# Nanobody design against TsaE

The target is the tRNA threonylcarbamoyladenosine biosynthesis protein TsaE from Rhodobacterales.

Target sequence: MANSRTVQFDSPEQTAIYAAKLANNLAAEDIILLNGNVGAGKSYFCRALIQSVLQFEEDIPSPTFTLVQQYDTEIGELWHADLYRLSDPSEVIELGLLDAIESATILIEWPDQITDFLPNSALNINISASGHETRVFHFSWTNKKWDEKLPGHE

Starting nanobody (both chains are numbered sequentially): QVQLVESGGGLVQAGGSLRLSCAASGFTVRDVRVRWYRQAPGKEREWVAAIGGGGGNAYYADSVKGRFTISRDNAKNTVYLQMNSLKPEDTAVYYCNVRRIGPDAAFNSYWGQGTQVTVSA

In silico complex, binder last:
Amino acid sequence: MANSRTVQFDSPEQTAIYAAKLANNLAAEDIILLNGNVGAGKSYFCRALIQSVLQFEEDIPSPTFTLVQQYDTEIGELWHADLYRLSDPSEVIELGLLDAIESATILIEWPDQITDFLPNSALNINISASGHETRVFHFSWTNKKWDEKLPGHE
Amino acid sequence: QVQLVESGGGLVQAGGSLRLSCAASGFTVRDVRVRWYRQAPGKEREWVAAIGGGGGNAYYADSVKGRFTISRDNAKNTVYLQMNSLKPEDTAVYYCNVRRIGPDAAFNSYWGQGTQVTVSA
């Protein structure tokens, strides 16, 4: 049975705080798929999440051209993918993204081209802007693990 | 203003135990990830342990796993590092750290002054 939750964040700070709370509950085999228009906040959410669990602060470059960036974090291995410029799914398959599922947490921006290759256990996030700094996050999932992993808004 | 104060360091023989405290003021530790680092003379700062906010998990560097335990007491607004089976290699100044998202939506790092731990052979 499908589940969903909608949360509104009225500032980038609220978004980053929620990202950090979610990161506390992530583990290997957790996949988060992020959708939304350009500028909606997908990359900001991913960077805040990653920065919240790094042992040492570092710049989090966009993986738009590299497709994938990998991090060793306090919660284990984490892969950040941005597939906006992807021309053929084989490119990310050859980089080992699907193999990494067993050992890593995976964040994927613009996942449409590879959705059919991903397990049904992924968390889906659709982000839309509702003003200059207000963002609406629509979470949806079918795997019951997300009932416990998604933090409360407050 | 955000402040972190470490205490509980001292001189201890190998095999002994110490409990470090990181007392926080200016914010509540309940929802904030808190970390311990250490730095021995002439060496780079080393990450030791972290505890996630909001009931999150605890994580440890391989060198301390099984010997050190990080914990939080929300009522005292304090984070602890219980250090057991101490080795001379654990000798260092120990620092606690938090990262807070500021008004500019960027992480700002806050450090305590540190507490010295010396483990004799």

All structures and outcomes here are predicted by computation, and none has been measured.

## The CDRs and the target's helices

Binder Arg33 in CDR1 hydrogen-bonds to target Asn24 and forms a salt bridge with target Glu74. Binder Tyr59 in CDR2 rests against target Glu74 and Ile75. Is R33Y+Y59K predicted to favour binding?

Result: No, it is strongly unfavourable, and no reliable binding pose emerges. Losing a charge pair and an aromatic contact around target Glu74 may be responsible.

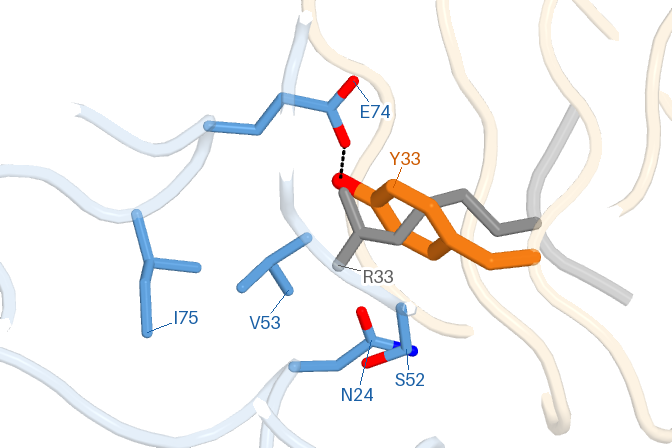
R33Y near target Asn24 and Glu74, with the old side chain gray, the new one orange and target residues blue. Dashes in these pictures mark polar contacts in a single prediction; the discussion ignores those that don't recur across predictions.

Binder Gly55 in CDR2 has no steady partner, while Ile101 in CDR3 lies against target Ala16 and Ile17. After G55N+I101V, how well is the nanobody expected to bind?

Result: Probably better than before, and this becomes the current lead. Asn55 hydrogen-bonds to target Asn25, and the smaller Val101 keeps the contact with target Ala16. The added bond is a plausible cause, but neither mutation is tested alone.

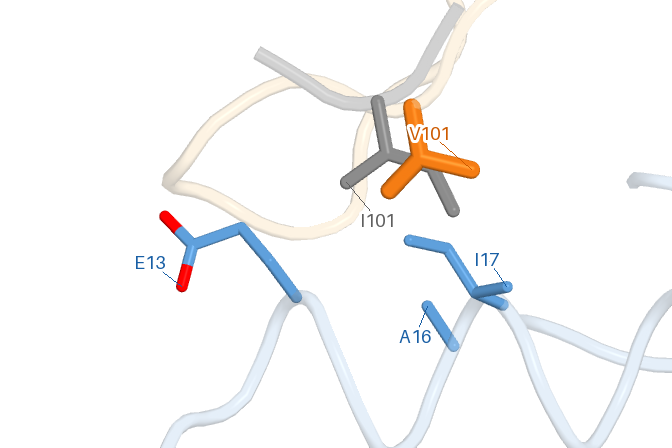
I101V beside target Glu13, Ala16 and Ile17.

Binder Arg35 in CDR1 pairs with target Glu74 and bonds to the target's Ser52 backbone, and Tyr59 meets target Glu74 and Ile75. In CDR3, Pro103 grazes target Pro12 and Glu13, and Ala105 touches target Tyr44. Is R35P+Y59T+P103W+A105N a predicted upgrade or downgrade?

Result: A large downgrade, with no dependable pose. Proline cannot replace arginine's charge and may distort the strand, though any of the mutations could contribute.

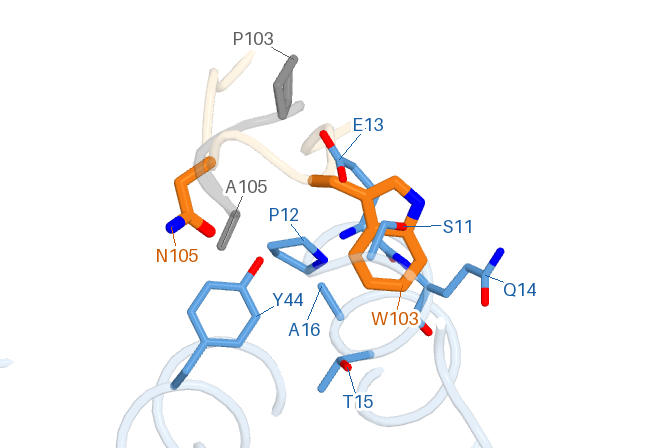
P103W and A105N overlaid on the lead's pose, near target Pro12, Glu13 and Tyr44.

R33Y alone replaces the binder arginine that links target Asn24 and Glu74. Would dropping it from the panel mean missing a better predicted binder?

Result: No, predicted binding declines sharply. Tyr33 bonds to the side chain and backbone of target Asn24 and nestles against target Ser52 and Val53. Binder Asp31 gains a salt bridge with target Lys21, and binder Arg35 a bond to the target's Leu54 backbone, while binder Phe107 loses target Ser52. The new contacts apparently cannot make up for the lost charge pair with target Glu74.

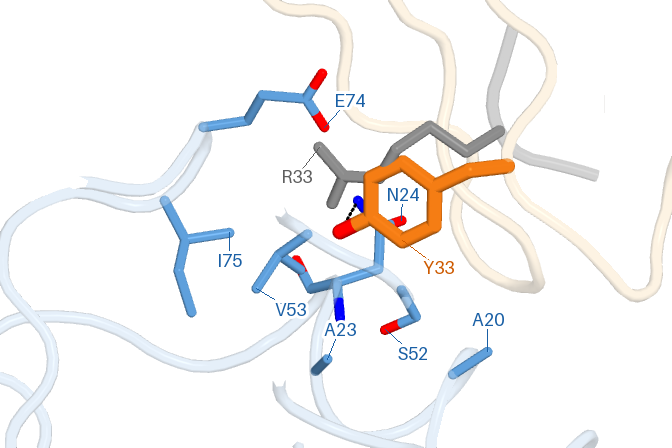
R33Y among target Asn24, Ser52, Val53 and Glu74.

## Around target Glu74, Glu57 and Tyr44

Binder Arg99 in CDR3 pairs with target Glu57 and bonds to the backbone of target Gln51, Leu54 and Gln55. Binder Arg35 and Tyr59 meet target Glu74, and Gly102 skims target Glu13. Is R35D+Y59N+R99S+G102L predicted to bind more strongly?

Result: No, it appears to bind far more weakly and cannot be placed with confidence. Both arginines are gone, and Asp35 would probably repel target Glu74.

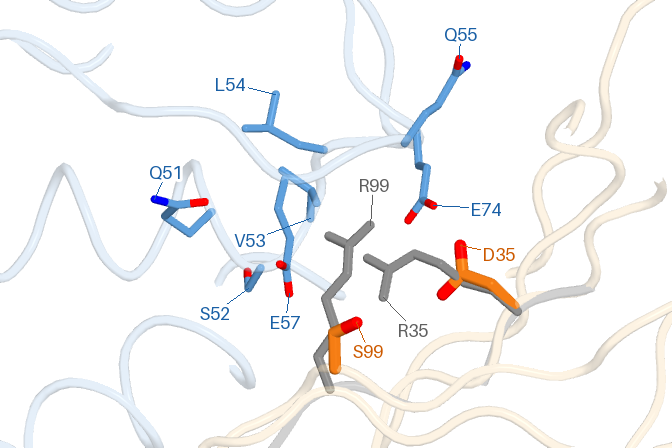
R99S and R35D overlaid on the lead's pose, near target Gln55, Glu57 and Glu74.

Binder Asn55 bonds to target Asn25, and Arg99 holds target Glu57 and the nearby backbone. How would predicted binding shift with N55E+R99L?

Result: It would likely weaken. Glu55 only brushes target Asn25, Leu99 leans on target Ser52, and binder Arg35 and Ala105 lose their links to target Ser52 and Tyr44, respectively. Despite some gains elsewhere, the loss of polar bonds probably dominates, since leucine's side chain can make none.

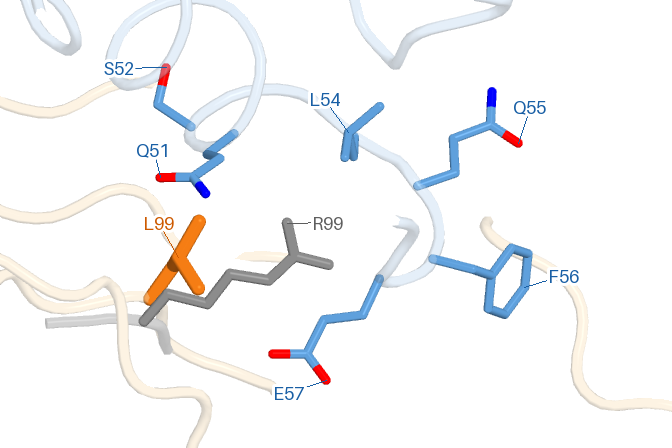
R99L near target Gln51, Ser52 and Glu57.

The methyl group of binder Ala105 sits against target Tyr44. Is A105G a favourable change for predicted binding?

Result: Yes, and it joins the current lead. The backbone of Gly105 hydrogen-bonds to target Tyr44, and binder Val101 gains contact with target Glu13. Removing the methyl may let the loop settle closer or bend more freely.

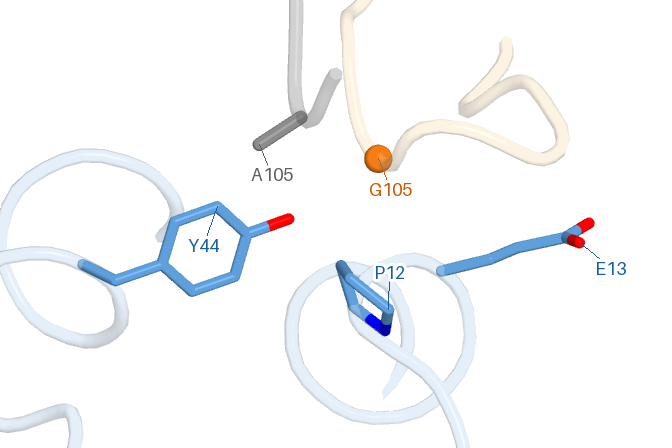
A105G beside target Pro12, Glu13 and Tyr44.

## Around target Asn24 and Gln51

Binder Asn57 in CDR2 just reaches target Asn24, and Tyr59 lies against target Glu74 and Ile75. In CDR3, Arg100 and Ala106 have no steady partners. After N57R+Y59W+R100L+A106E, how well is the nanobody expected to bind?

Result: Probably better than before, so all four mutations enter the current lead. Arg57 bonds to the target's Asn24 backbone, the broader Trp59 spans target Asn24, Glu74 and Ile75, and Glu106 forms a salt bridge with target Arg47. Leu100 stays unengaged, and binder Ser109 loses its bond to target Glu57. Longer reach and matched charges may explain the gain, but the credit cannot be divided.

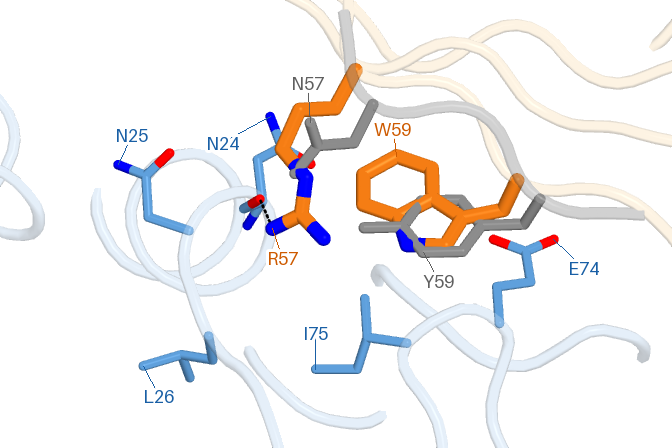
Y59W and N57R near target Asn24, Glu74 and Ile75.

Binder Arg33 links target Asn24 and Glu74. In CDR3, Val101 covers target Glu13, Ala16 and Ile17, Pro103 grazes target Glu13, and Phe107 rests on target Ala48, Gln51 and Ser52. Is R33P+V101L+P103K+F107L a predicted upgrade or downgrade?

Result: A steep downgrade, leaving the pose uncertain. Losing Arg33 could be enough, given R33Y, although the reshaped CDR3 may also fit poorly.

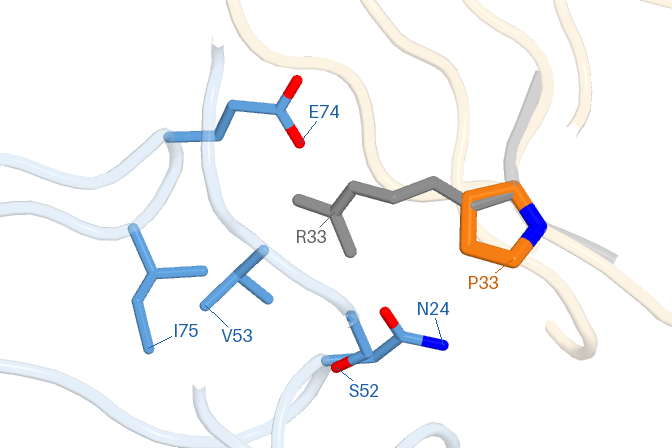
R33P overlaid on the lead's pose, near target Asn24 and Glu74.

Binder Gly52 in CDR2 lies at the edge of contact with target Asn24. Would leaving out G52N mean passing over a better predicted binder?

Result: No, predicted binding declines. Asn52 touches and hydrogen-bonds to target Asn24, but binder Gly53 and Trp59 both lose their hold on that residue. The new side chain seems to crowd out its neighbours.

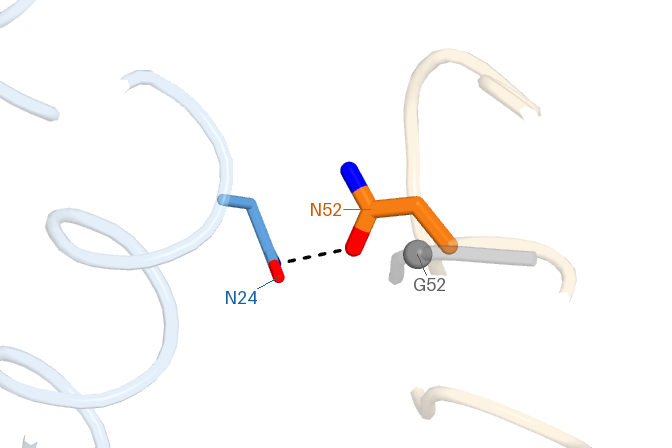
G52N beside target Asn24.

Binder Arg33, Arg35 and Trp59 all meet target Glu74, and Ser109 in CDR3 brushes target Glu57. Is R33H+R35M+W59L+S109H predicted to bind more strongly?

Result: No, it appears much weaker, and no trustworthy pose is found. Methionine is neutral and histidine usually is too, so target Glu74 probably loses both of its charged partners.

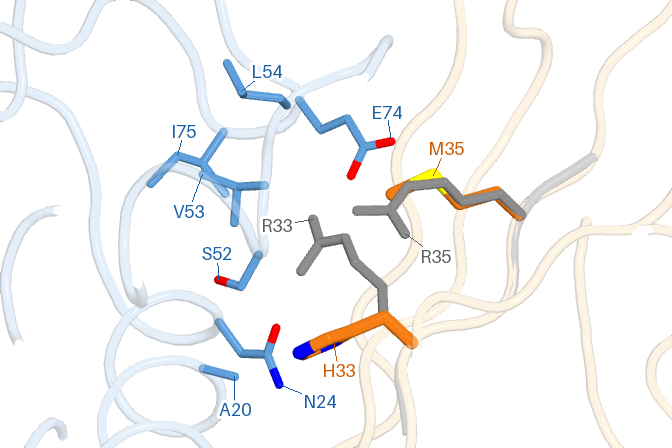
R33H and R35M overlaid on the lead's pose, near target Asn24, Ser52 and Glu74.

Binder Arg33 and Arg57 bond to target Asn24, with Arg33 also pairing with target Glu74. Binder Gly102 skims target Glu13, and Phe107 covers target Ala48, Gln51 and Ser52. How would predicted binding shift with R33I+R57Y+G102R+F107V?

Result: It would likely weaken greatly, and the modelled placement is unreliable. Isoleucine offers none of arginine's polar bonds, and valine would probably cover less of the helix than phenylalanine.

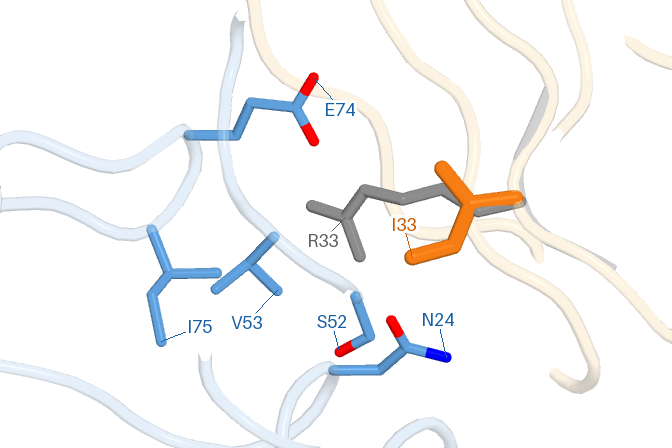
R33I overlaid on the lead's pose, near target Asn24, Val53 and Glu74.

## CDR3 and its neighbouring loops

Binder Arg35 and Glu106 pair with target Glu74 and Arg47, respectively. Binder Gly52 grazes target Asn24, and Phe107 lies on the target helix carrying Gln51. Is R35P+G52V+E106Q+F107M predicted to favour binding?

Result: No, it is very unfavourable, with no convincing pose. Both charge pairs are removed, and Val52 may crowd CDR2 as Asn52 seems to.

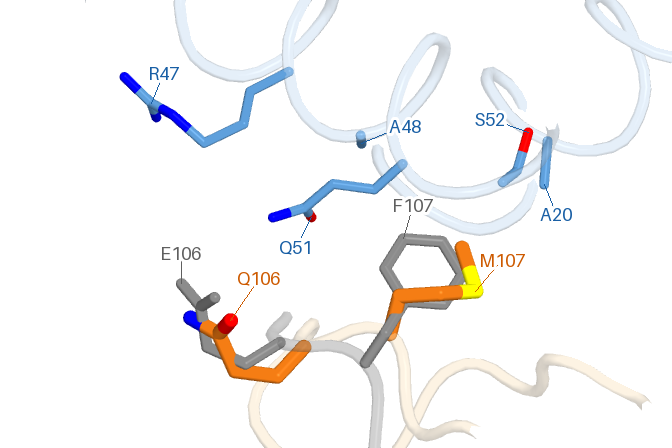
F107M and E106Q near target Arg47, Ala48, Gln51 and Ser52.

Binder Gly102 makes only glancing contact with target Glu13. After G102V, how well is the nanobody expected to bind?

Result: Probably about as well as before, and the current lead keeps glycine. Val102 is just as marginal a contact, which suggests that its side chain finds little to hold or bump into.

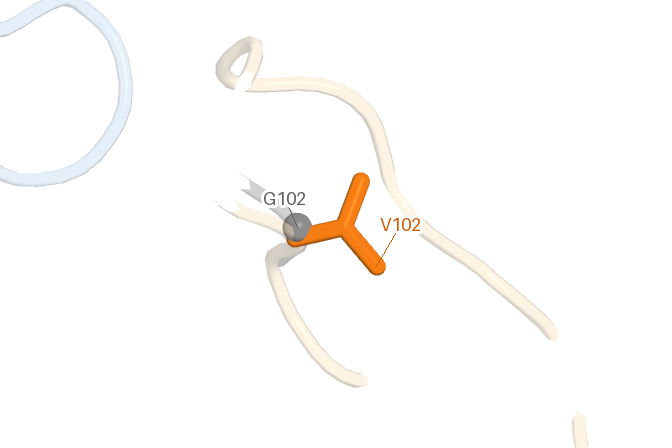
G102V, with no target residue close enough to be drawn.

Binder Arg33 and Trp59 each touch target Asn24 and Glu74. The backbones of binder Gly53 and Gly105 bond to target Asn24 and Tyr44, respectively. Is R33E+G53D+W59Q+G105D a predicted upgrade or downgrade?

Result: A major downgrade, without a credible pose. Glu33 would face target Glu74 with a like charge, and the aspartates add bulk where the backbone approaches the target.

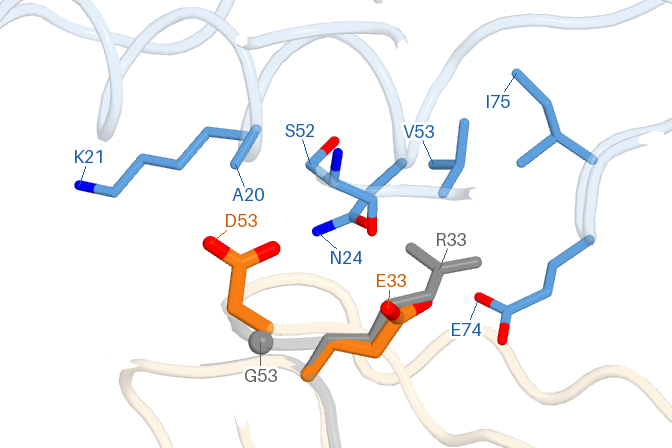
R33E and G53D overlaid on the lead's pose, near target Lys21, Asn24 and Glu74.

Binder Arg33 and Gly53 bond to target Asn24, Asn55 bonds to target Asn25, and Phe107 covers target Ala48, Gln51 and Ser52. Would setting aside R33G+G53Q+N55Y+F107L mean missing a better predicted binder?

Result: No, predicted binding falls steeply and the pose is unresolved. Gly33 cannot pair with target Glu74, and the larger CDR2 residues may disrupt the hydrogen bonds nearby.

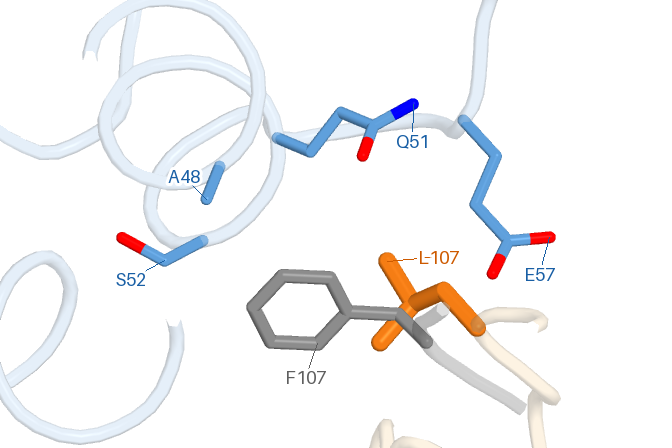
F107L overlaid on the lead's pose, near target Ala48, Gln51 and Ser52.

Binder Arg57 bonds to the target's Asn24 backbone, and the Phe107 ring spans target Ala48, Gln51 and Ser52. Is R57L+F107M predicted to bind more strongly?

Result: No, it appears to bind more weakly. Leu57 hardly reaches target Asn24, and Met107 keeps target Gln51 and Ser52 but loses Ala48. Either loss might outweigh the bond that binder Ser109 regains with target Glu57.

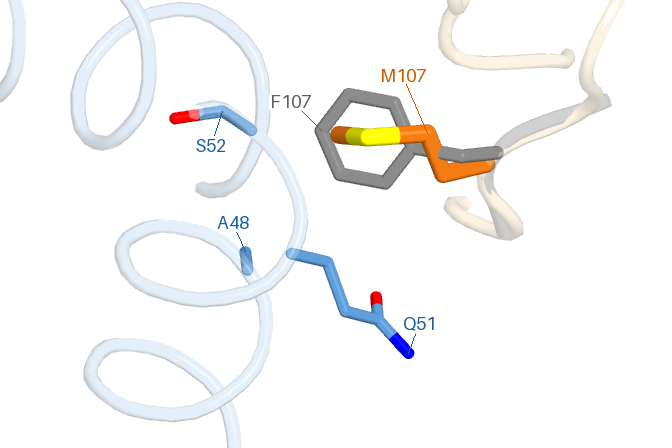
F107M against target Ala48, Gln51 and Ser52.

Binder Gly52 grazes target Asn24, Arg99 holds target Glu57 and the nearby backbone, Val101 covers target Glu13, Ala16 and Ile17, and Gly105 bonds to target Tyr44. How would predicted binding shift with G52Y+R99D+V101I+G105L?

Result: It would likely weaken severely, with no well-defined pose. Asp99 probably repels target Glu57, and both glycine sites receive bulky side chains.

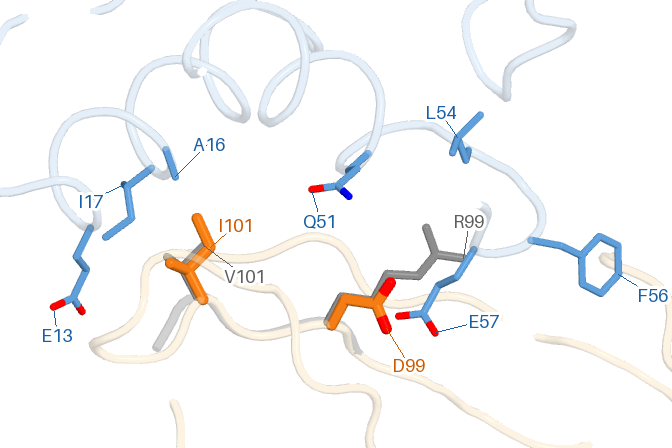
R99D and V101I overlaid on the lead's pose, near target Ala16, Ile17 and Glu57.

## The whole interface

The best design carries G55N+N57R+Y59W+R100L+I101V+A105G+A106E. It is predicted to bind far better than the starting nanobody, with a confidently modelled interface.

Final sequence: QVQLVESGGGLVQAGGSLRLSCAASGFTVRDVRVRWYRQAPGKEREWVAAIGGGNGRAWYADSVKGRFTISRDNAKNTVYLQMNSLKPEDTAVYYCNVRLVGPDGEFNSYWGQGTQVTVSA

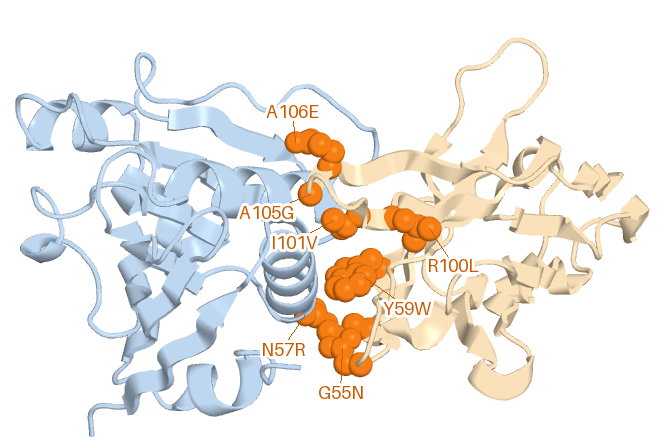
The final complex, with the target pale blue, the binder pale orange and side chains that differ from the start as orange spheres.

The predictions favour complementary charges: binder Arg33 and Arg35 against target Glu74, binder Arg99 against target Glu57 and the adjacent backbone, and binder Glu106 against target Arg47. Only Arg33 is tested alone, so its case is the firmest.

Around target Asn24 and Asn25, they favour glycine at binder positions 52 and 53, hydrogen-bonding side chains at 55 and 57, and a broad aromatic at 59. CDR3 fares best with valine at 101, glycine at 105 and phenylalanine at 107, while 102 tolerates valine. The binder's framework Tyr37 and Trp47 contact target Gln55 and Phe56 but are never varied.

The predictions argue against neutral or acidic replacements for binder Arg33, Arg35 and Arg99, against added bulk at binder positions 52 and 105, and against new contacts that displace existing ones.